Substitutions in a minibinder against a TraK domain-containing protein

The target is a TraK domain-containing protein from an unclassified Pseudomonas, and the sequence here may be one domain of it. TraK proteins are known from bacterial conjugation.

Target sequence: MVQRLPNIGNVIAYPKVRYSGPEYDIYRYSLQGTSKTDIDLDEGTFYSEGVRAVSFFPTATLRAGMTTDVFIVSDKSATRN

The binder is a 70-residue minibinder, one helix followed by three strands and their loops.

Starting design: MLTSEEVAKVLFKSTSEILKKVDLSDGEVKKFTVPAESKDGEKYLLEILVIGQKAGPSDFPEPNEVIDLQ

This is the structural model for those sequences.
């Protein structure tokens, strides 16, 4: 069972890349705003078991129709799927 | 401009260093600002929320592409 990304309402999350490193994996998702107003993204929205860090780049403020990326640093999976 | 791959490399290093130096209790979170520099010498500041949660299984939807950054 895959732990799902949270429902953020006015944001669509597209899985893009998993970067594999020696200690962690980093999941990159592109976040697209669907609201007519700006959305201030909260790293806590992406908190779940196994997550060690969350960062938005280039911005944590998502304007309508624009995208930004979230980088989720996670412990290595116990299984290789 | 700073590429997604360069961001990922900074995050691998910074998360490891922060978790070794900063004593975070389970579930405790702290936000850090870390410098990053592109191949062109452009300087950026990344904001990173670091979480003191102990290691556990991760279960995120798998992206289509996997890049090994050793």
């Amino acid at each position: 069972m895959v732990q799902r990304l949270p429902n953020i309402g006015n944001v669509i999350a597209y899985p893009k890349v998993r970067y594999s490193g020696p200690e962690y994996d980093i999941y990159r998702y592109s976040l697209q705003g669907t609201s007519k107003t700006d959305i201030d993204l909260d790293e806590g929205t992406f908190y779940s078991e196994g997550v060690r860090a969350v960062s938005f780049f280039p911005t944590a403020t998502l304007r309508a129709g624009m995208t930004t990326d979230v980088f989720i640093v996670s412990d290595k999976s116990a299984t290789r799927n | 401009m700073l590429t997604s791959e360069e961001v990922a490399k900074v995050l691998f290093k910074s998360t490891s260093e922060i978790l070794k130096k900063v004593d975070l209790s389970d579930g405790e979170v702290k936000k850090f600002t870390v410098p990053a520099e592109s191949k062109d010498g452009e300087k950026y500041l990344l904001e990173i929320l670091v979480i003191g949660q102990k290691a556990g299984p991760s279960d995120f939807p798998e992206p289509n592409e996997v890049i090994d950054l050793q």

Nothing here was made or tested in a laboratory: structures and binding effects alike are computed predictions.

How does the starting design sit? In the model, its first helix lays Val7 and Leu11 near the target's Phe57 and Phe71, while Phe12 reaches Tyr19 and Tyr24. Its second strand pairs with the target's Arg52 and Val54, and its third with Arg18 and Ser20. Between those strands, a loop from Ser58 to Pro63 crosses the target's Tyr27, Tyr29 and Arg18. This design is the first reference; each mutant is compared with the best one so far.

1. What do Gln53→Thr, in the loop after strand 2, and Gln70→Asn, at the chain's end, do together? The mutant ranks about the same, so the reference stays. Gln53 hydrogen-bonds to the target's Tyr47 and lies against Glu49; Thr53 only brushes Arg52. Asn70 settles on Gly21, which may offset part of that loss.

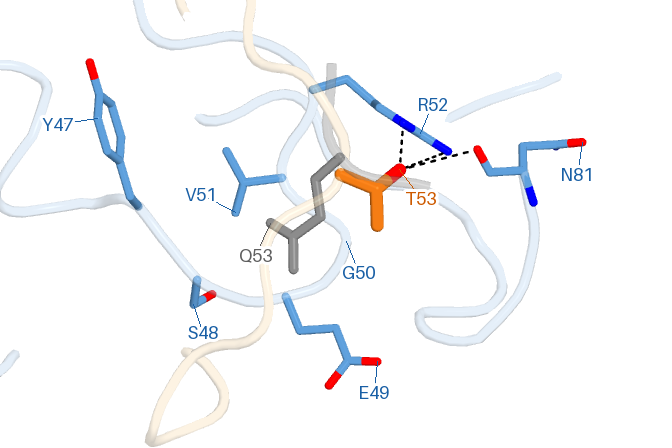
Binder substitution Gln53→Thr near target residues Tyr47, Glu49 and Arg52, with the old side chain gray, the new one orange and the target blue. Each close-up shows one of several predicted models, with close polar atoms joined by dashes; the discussion ignores those that don't recur across predictions.

2. Does it help to remove one charge and add a polar group, with Asp59→Asn in the loop and Val66→Gln on strand 3? The two designs rank level, and the reference is unchanged. Residue 59 is at the margin of the target either way. Gln66 stays against the target's Arg18 and adds a hydrogen bond to it, but binder Glu62 loses its contact with that same arginine, a plausible trade.

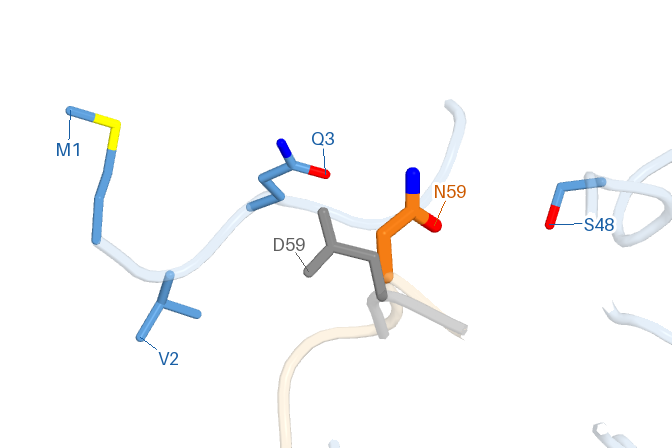
Binder substitution Asp59→Asn near target residues Met1, Val2 and Gln3.

3. What if Gln53→Thr is combined with Ala55→Pro, two residues along the same loop? This mutant ranks better and becomes the reference. Thr53 now rests on the target's Tyr47, and its side chain hydrogen-bonds to Arg52 and to the backbone of Gly50 and Val51. Pro55 itself makes only slight contact, where Ala55 touched Asp75. Proline's rigidity may steady the loop, though the pair was not separated.

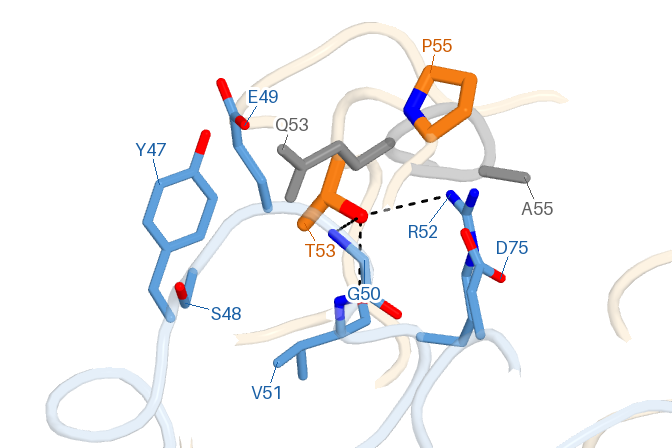
Binder substitutions Gln53→Thr and Ala55→Pro near target residues Tyr47, Gly50, Val51, Arg52 and Asp75.

4. Can larger hydrophobic groups improve the fit, with Val7→Ile on the helix and Leu69→Phe on strand 3? The mutant ranks about even with the reference, which is kept. Ile7 meets the same Phe57 and Phe71 of the target as Val7 did. Phe69 still covers Tyr19 and keeps its backbone pairing with Ser20. The likely reason is simple: like replaces like, and the contacts hardly change.

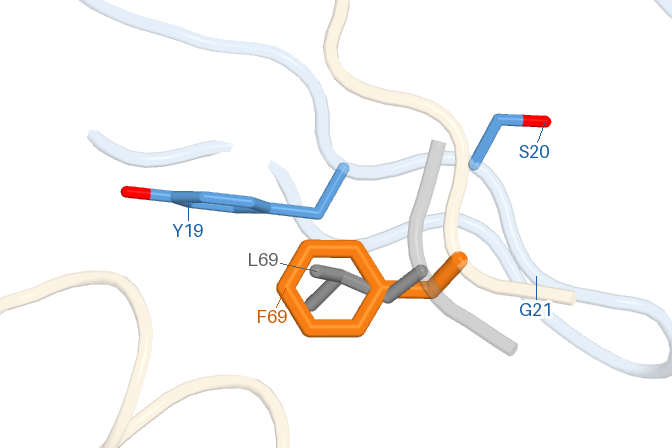
Binder substitution Leu69→Phe near target residues Tyr19, Ser20 and Gly21.

5. Next come Tyr44→Ile on strand 2 and Glu62→Trp in the loop: how do they fare? The mutant ranks worse, and the reference stands. Ile44 still touches the target's Phe57. Glu62, however, had formed salt bridges with Arg18 and Arg80, and Trp62 merely lies on Arg18. Losing a negative charge between two arginines probably hurts, though Tyr44→Ile may share the blame.

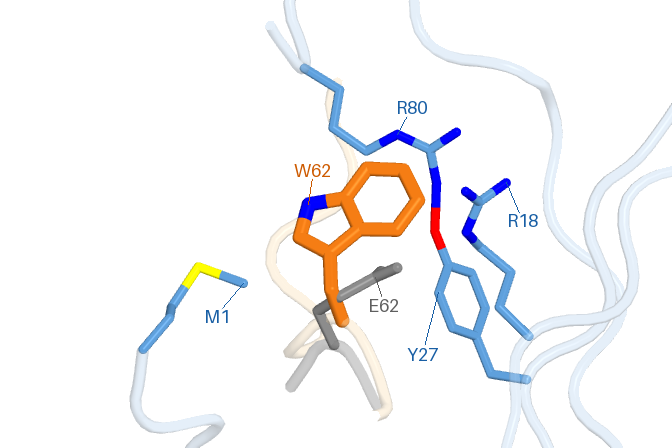
Binder substitution Glu62→Trp near target residues Arg18, Tyr27 and Arg80.

6. How much does the helix depend on its big aromatic, if Phe12→Val is made along with Leu19→Met? Little, it seems: the mutant ranks about the same and the reference remains. Phe12 spans the target's Tyr19, Ser20, Gly21, Tyr24, Asp25 and Ile26, whereas Val12 keeps only Ile26. Met19 is looser on Arg52 than Leu19 was. New contacts from binder Glu5 to Tyr19 and Thr53 to Glu49 may compensate.

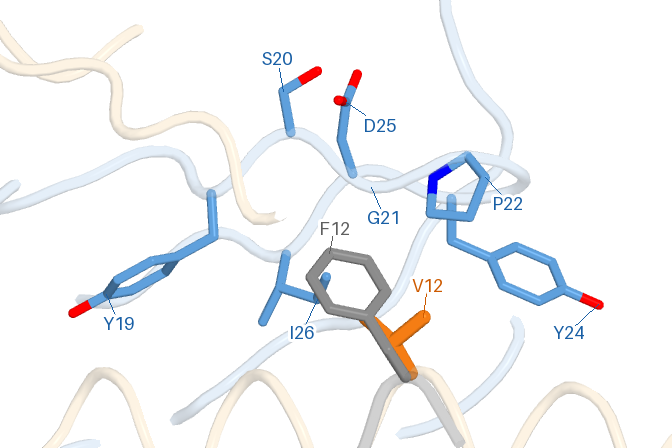
Binder substitution Phe12→Val near target residues Tyr19, Tyr24, Asp25 and Ile26.

7. What follows from Val7→Trp on the helix, Pro61→Thr in the loop and Asp68→Leu on strand 3? The mutant ranks worse and is set aside. Trp7 adds Ser55 to its contacts with the target's Phe57 and Phe71, and Thr61 trades Arg4 for Val2, Pro15 and hydrogen bonds with Gln3. Residue 68 stays peripheral, near Ser20. Meanwhile binder Thr15 leaves Tyr24 and Val73, perhaps because the bulky tryptophan disturbs the helix.

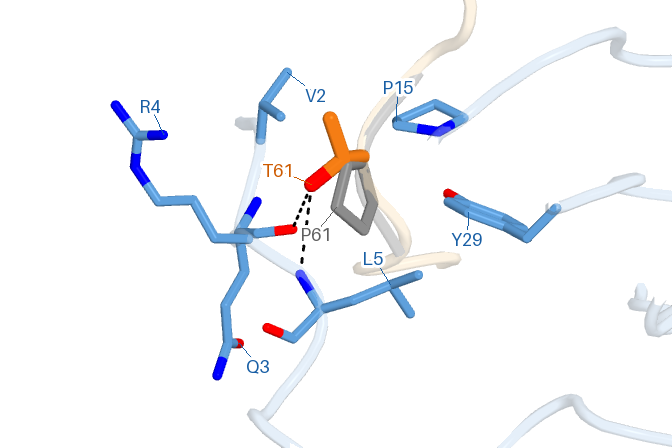
Binder substitution Pro61→Thr near target residues Val2, Gln3, Arg4, Pro15 and Tyr29.

8. Would two swaps of hydrophobic shape matter, Ile51→Met on strand 2 and Phe60→Leu in the loop? They do: the mutant ranks better and is the new reference. Ile51 touched the target's Tyr47; Met51 also reaches Val51, Arg52 and Val54, and keeps its backbone pairing with Arg52. Leu60 sits on Tyr27 and Ile72, and its backbone gains a hydrogen bond to Arg80, while Phe60's contacts with Tyr29 and Val51 go. Methionine's longer, flexible chain may explain its wider reach, but the two effects cannot be split.

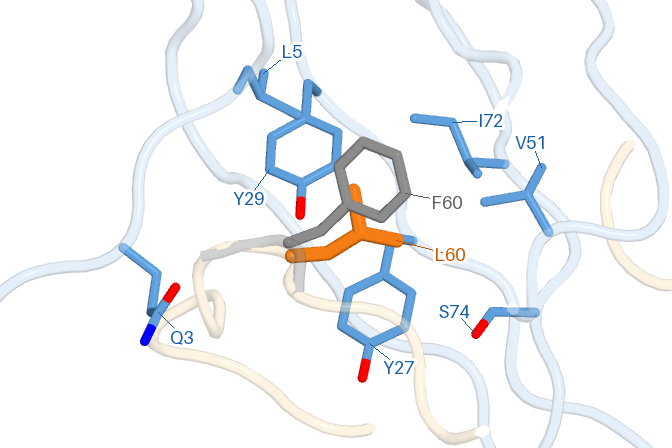
Binder substitution Phe60→Leu near target residues Tyr27, Tyr29, Val51 and Ile72.

9. Can residue 60 carry a charge, as in Leu60→Asp paired with Ile48→Met on strand 2? This mutant ranks worse, leaving the reference in place. Leu60 rests on the target's Tyr27 and Ile72; Asp60 leaves both and has only marginal contacts. Residue 48 is peripheral before and after. A charged group is probably a poor match for that hydrophobic spot.

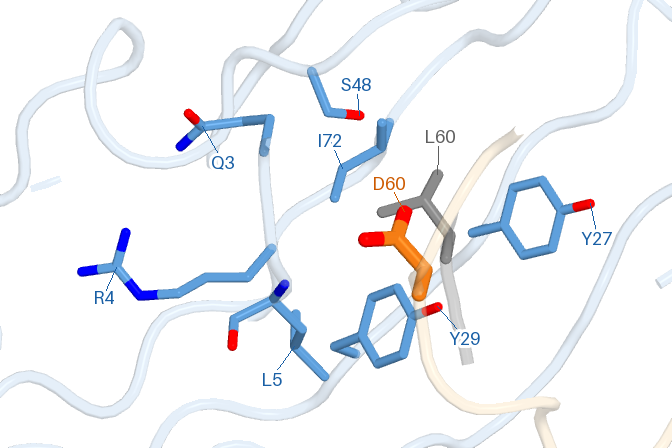
Binder substitution Leu60→Asp near target residues Tyr27, Tyr29 and Ile72.

10. What if Phe12→Leu is made on the helix with Glu47→Asn on strand 2? There is no clear change in rank, and the reference is retained. Leu12 keeps the target's Gly21, Tyr24 and Ile26 but gives up Tyr19, which binder Glu5 now touches. Asn47 keeps its backbone hydrogen bond to Ser55 and removes a negative charge beside the target's Glu43. That relief may balance the smaller residue 12.

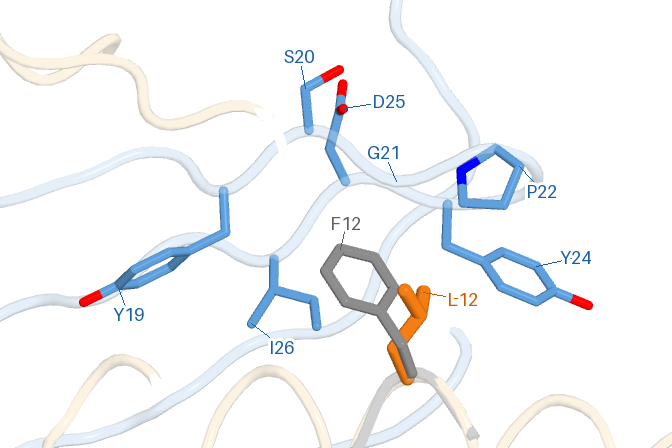
Binder substitution Phe12→Leu near target residues Tyr19, Gly21, Tyr24 and Ile26.

11. Do small hydroxyl side chains suit Pro61→Ser in the loop and Ile67→Thr on strand 3? The mutant ranks worse, and the reference carries on. Ser61 hydrogen-bonds to the backbone of the target's Gln3 and Arg4, but loses Leu5 and its side-chain contact with Tyr29. Thr67 keeps the strand pairing with Arg18 and Ser20 and its place on Tyr19, yet misses Val17. Lost hydrophobic contact is the likeliest cost.

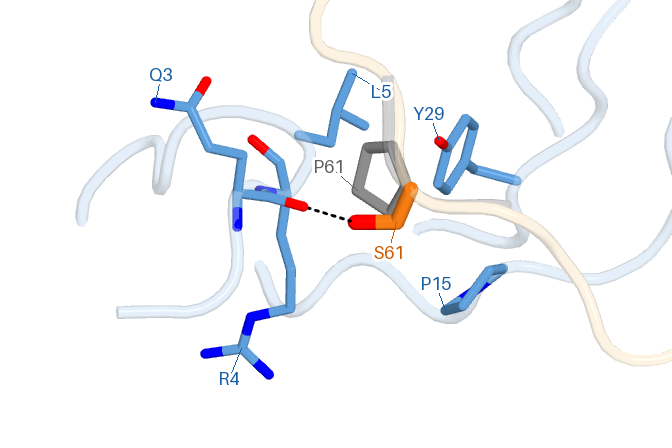
Binder substitution Pro61→Ser near target residues Gln3, Arg4, Leu5 and Tyr29.

12. How do Leu2→Asn, near the start of the chain, and Ile48→Lys, on strand 2, turn out? The mutant ranks far worse and is dropped. Leu2 lies on the target's Phe57; Asn2 finds no lasting partner. Lys48 actually gains contact with Ala53 and Ser55, but binder Asp26, Gly27 and Val29 all lose Tyr47. Placing polar groups where hydrophobic ones were is a plausible cause, with neither substitution singled out.

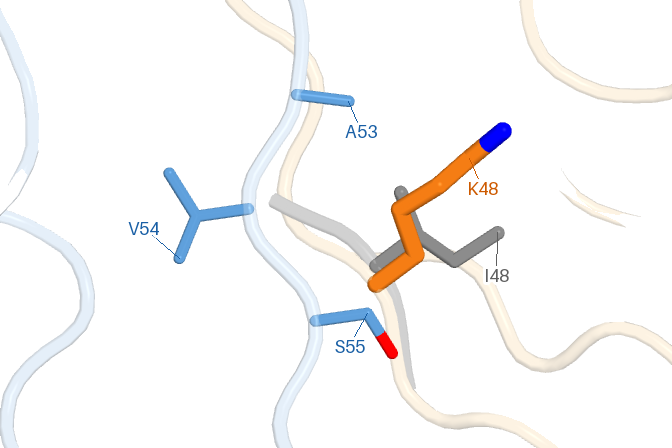
Binder substitution Ile48→Lys near target residues Ala53, Val54 and Ser55.

13. What happens with Phe12→Leu, Thr53→Gln and Ile67→Ser in one mutant? It ranks worse, so the reference holds. Leu12 keeps the target's Tyr24 and Ile26. Gln53 gains a hydrogen bond to Asp75 but forfeits those to Arg52 and the backbone of Val51, and its contact with Tyr47. Ser67 retains the strand pairing and Tyr19, not Val17. The smaller side chains at 12 and 67 may leave less hydrophobic contact.

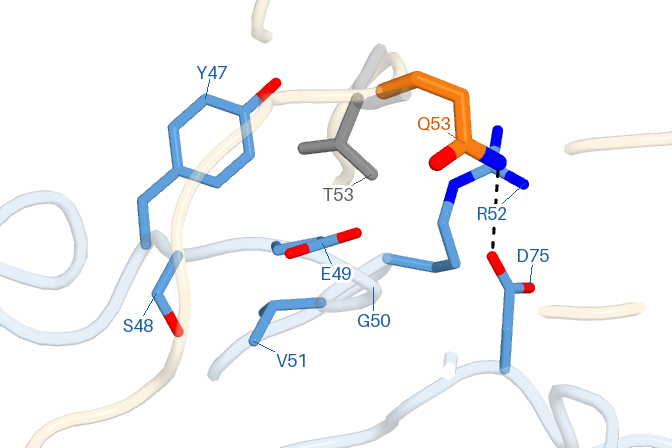
Binder substitution Thr53→Gln near target residues Tyr47, Val51, Arg52 and Asp75.

14. Could strand 2 accept Glu47→Phe and Val50→Pro, with Gln70→Leu at the chain's end? The mutant ranks far worse, and the reference is untouched. Phe47 touches the target's Ala53 but drops the backbone hydrogen bond to Ser55; Pro50 lies on Tyr47, and Leu70 on Pro22. The whole binder shifts, and binder Lys31 loses its salt bridge with Glu43. Proline commonly disrupts strands, which may contribute here.

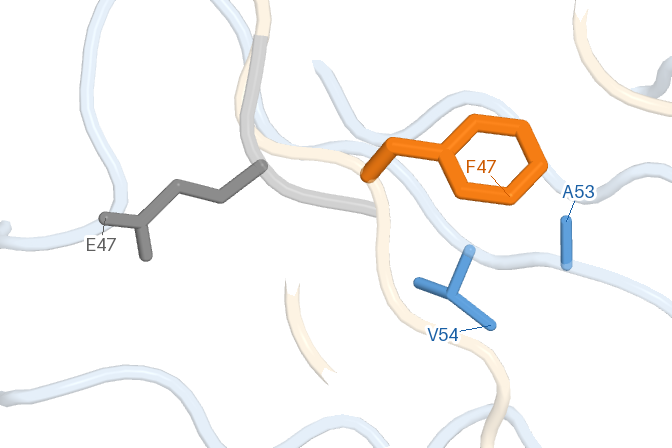
Binder substitution Glu47→Phe near target residues Ala53 and Val54.

15. What do Asp68→Tyr, Leu69→Lys and Gln70→Asn do to the end of strand 3? The mutant ranks better and becomes the reference. Asp68 was peripheral; Tyr68 rests on the target's Ser20 and Asn81, and its side chain hydrogen-bonds to Asn81's backbone. Lys69 gives up Tyr19 but keeps the backbone pairing with Ser20, and Asn70 stays marginal near Pro22. The larger aromatic at 68 is the most visible gain, though not proven to be the cause.

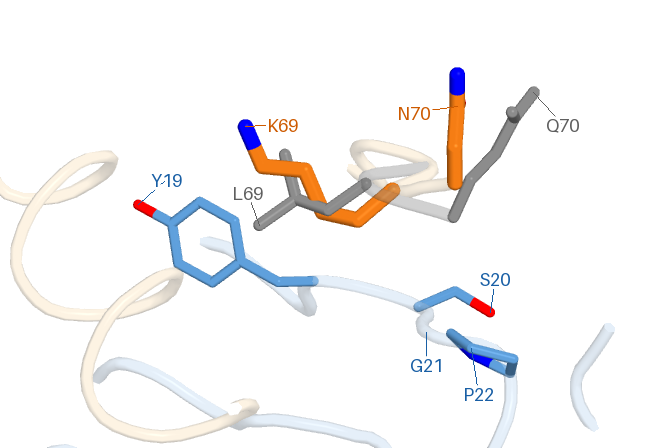
Binder substitutions Leu69→Lys and Gln70→Asn near target residues Tyr19, Ser20, Gly21 and Pro22.

16. How does the helix take Ser4→Met, Val7→Asp and Leu19→Trp? The mutant ranks far worse and is rejected. In the reference, Ser4 touches the target's Arg28 and Phe71, Val7 touches Phe57 and Phe71, and Leu19 touches Arg52. The mutant's predicted placement is too uncertain to read new contacts. A charge at 7, facing two phenylalanines, is one plausible culprit.

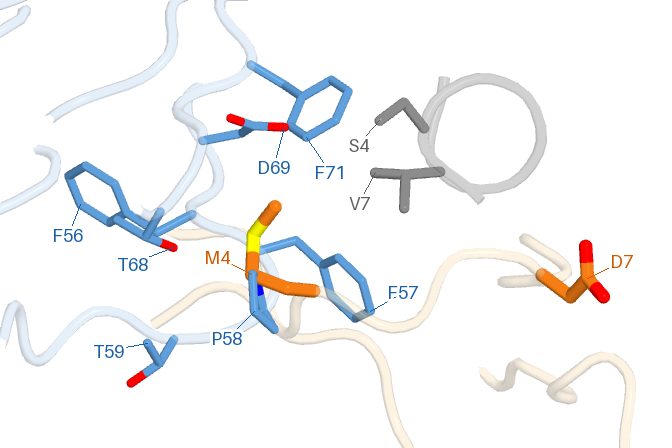
Binder substitutions Ser4→Met and Val7→Asp, laid onto the reference's pose, near target residues Phe57, Asp69 and Phe71.

17. What about Ala8→Arg on the helix with Leu60→Val in the loop? This one ranks far worse, and the reference stays. Arg8 still lies on the target's Tyr19, as Ala8 did. Val60 holds Tyr27 but exchanges Ile72 for Tyr29 and loses the backbone hydrogen bond to Arg80. Binder Asp26, Gly27 and Val29 also let go of Tyr47. The bulk and charge of arginine may be hard to fit, but these contacts do not settle it.

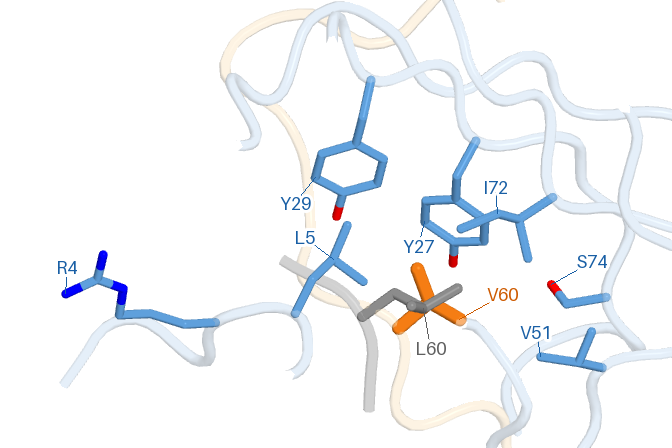
Binder substitution Leu60→Val near target residues Tyr27, Tyr29 and Ile72.

18. Can the binder spare side chains at Leu11→Gly and Glu65→Gly, with Pro57→Glu in the loop? The mutant ranks far worse; the reference is kept. Leu11 had covered the target's Ser55 and Phe71, and Glu65 had met Val17 while pairing with Arg18; Pro57 was marginal near Glu49. No reliable pose emerges to show what replaces them. Glycine's lack of a side chain and its flexibility may weaken both helix and strand.

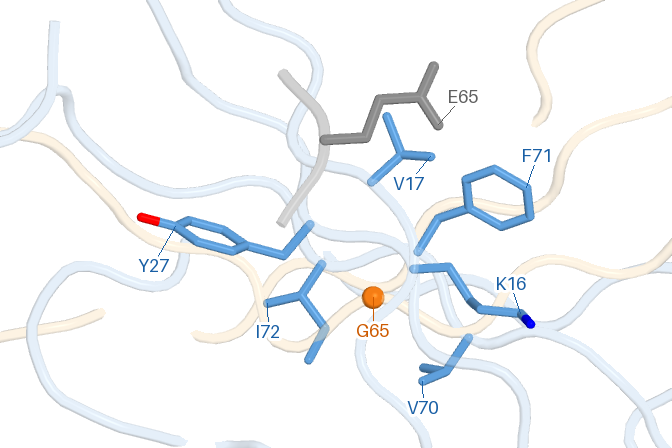
Binder substitution Glu65→Gly, laid onto the reference's pose, near target residues Lys16, Val17 and Tyr27.

19. Do two neighboring aromatics work in the loop, as Pro61→Trp and Glu62→Trp? The mutant ranks far worse, and the reference remains. Trp61 moves onto the target's Pro15, keeping the backbone hydrogen bond to Tyr29 but losing Arg4 and Leu5. Trp62 touches Arg18 and Tyr27, without Glu62's salt bridges to Arg18 and Arg80. The missing negative charge is again a likely cost.

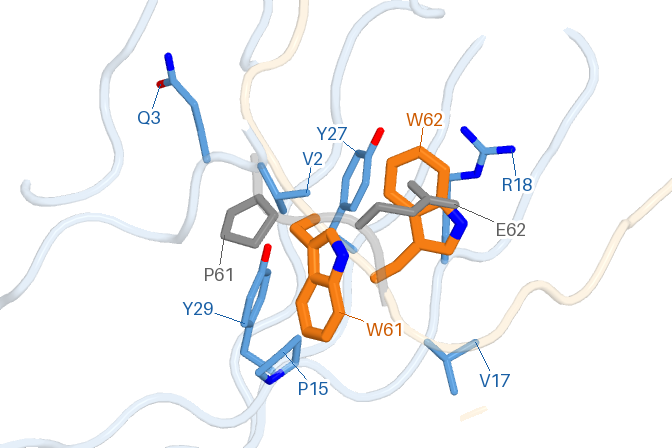
Binder substitutions Pro61→Trp and Glu62→Trp near target residues Pro15, Arg18, Tyr27 and Tyr29.

The overall best is therefore the mutant with Tyr68, Lys69 and Asn70, which also carries Thr53, Pro55, Met51 and Leu60. It is predicted to rank far better than the starting design.

Final design: MLTSEEVAKVLFKSTSEILKKVDLSDGEVKKFTVPAESKDGEKYLLEILVMGTKPGPSDLPEPNEVIYKN

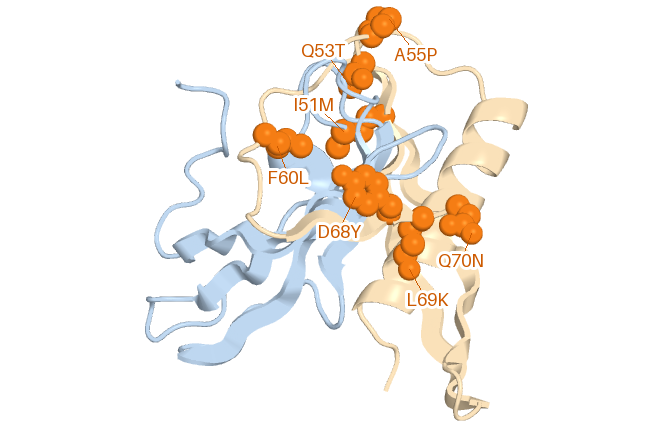
The final complex, with the target pale blue, the binder pale orange and the side chains that differ from the start shown as orange spheres.

What does this target want from a binder? The predictions favor a hydrophobic helix face, with Val7 and Leu11 against the target's Phe57 and Phe71, and Leu2 close by. Isoleucine also serves at 7, while mutants with tryptophan or aspartate there rank worse. Position 12 is more forgiving: valine or leucine can replace phenylalanine with little change.

In the loops, they favor Thr53 beside Tyr47 and Arg52, Leu60 on Tyr27 and Ile72, Pro61 near Tyr29, and a negative Glu62 between Arg18 and Arg80. Every mutant that replaces Pro61 or Glu62 ranks worse, though always with other substitutions present. On the strands, Met51 and Ile67 supply hydrophobic contact, and Tyr68 reaches Asn81. Position 69 tolerates varied side chains, since its backbone does the pairing.

What is best avoided? The predictions speak against charge at 7 or 60, tryptophan at 62, and small polar groups at 67. They also caution against proline at 50 and glycine at 11 or 65. Most of these substitutions were made in company, so each is a lead to test alone, not a settled rule.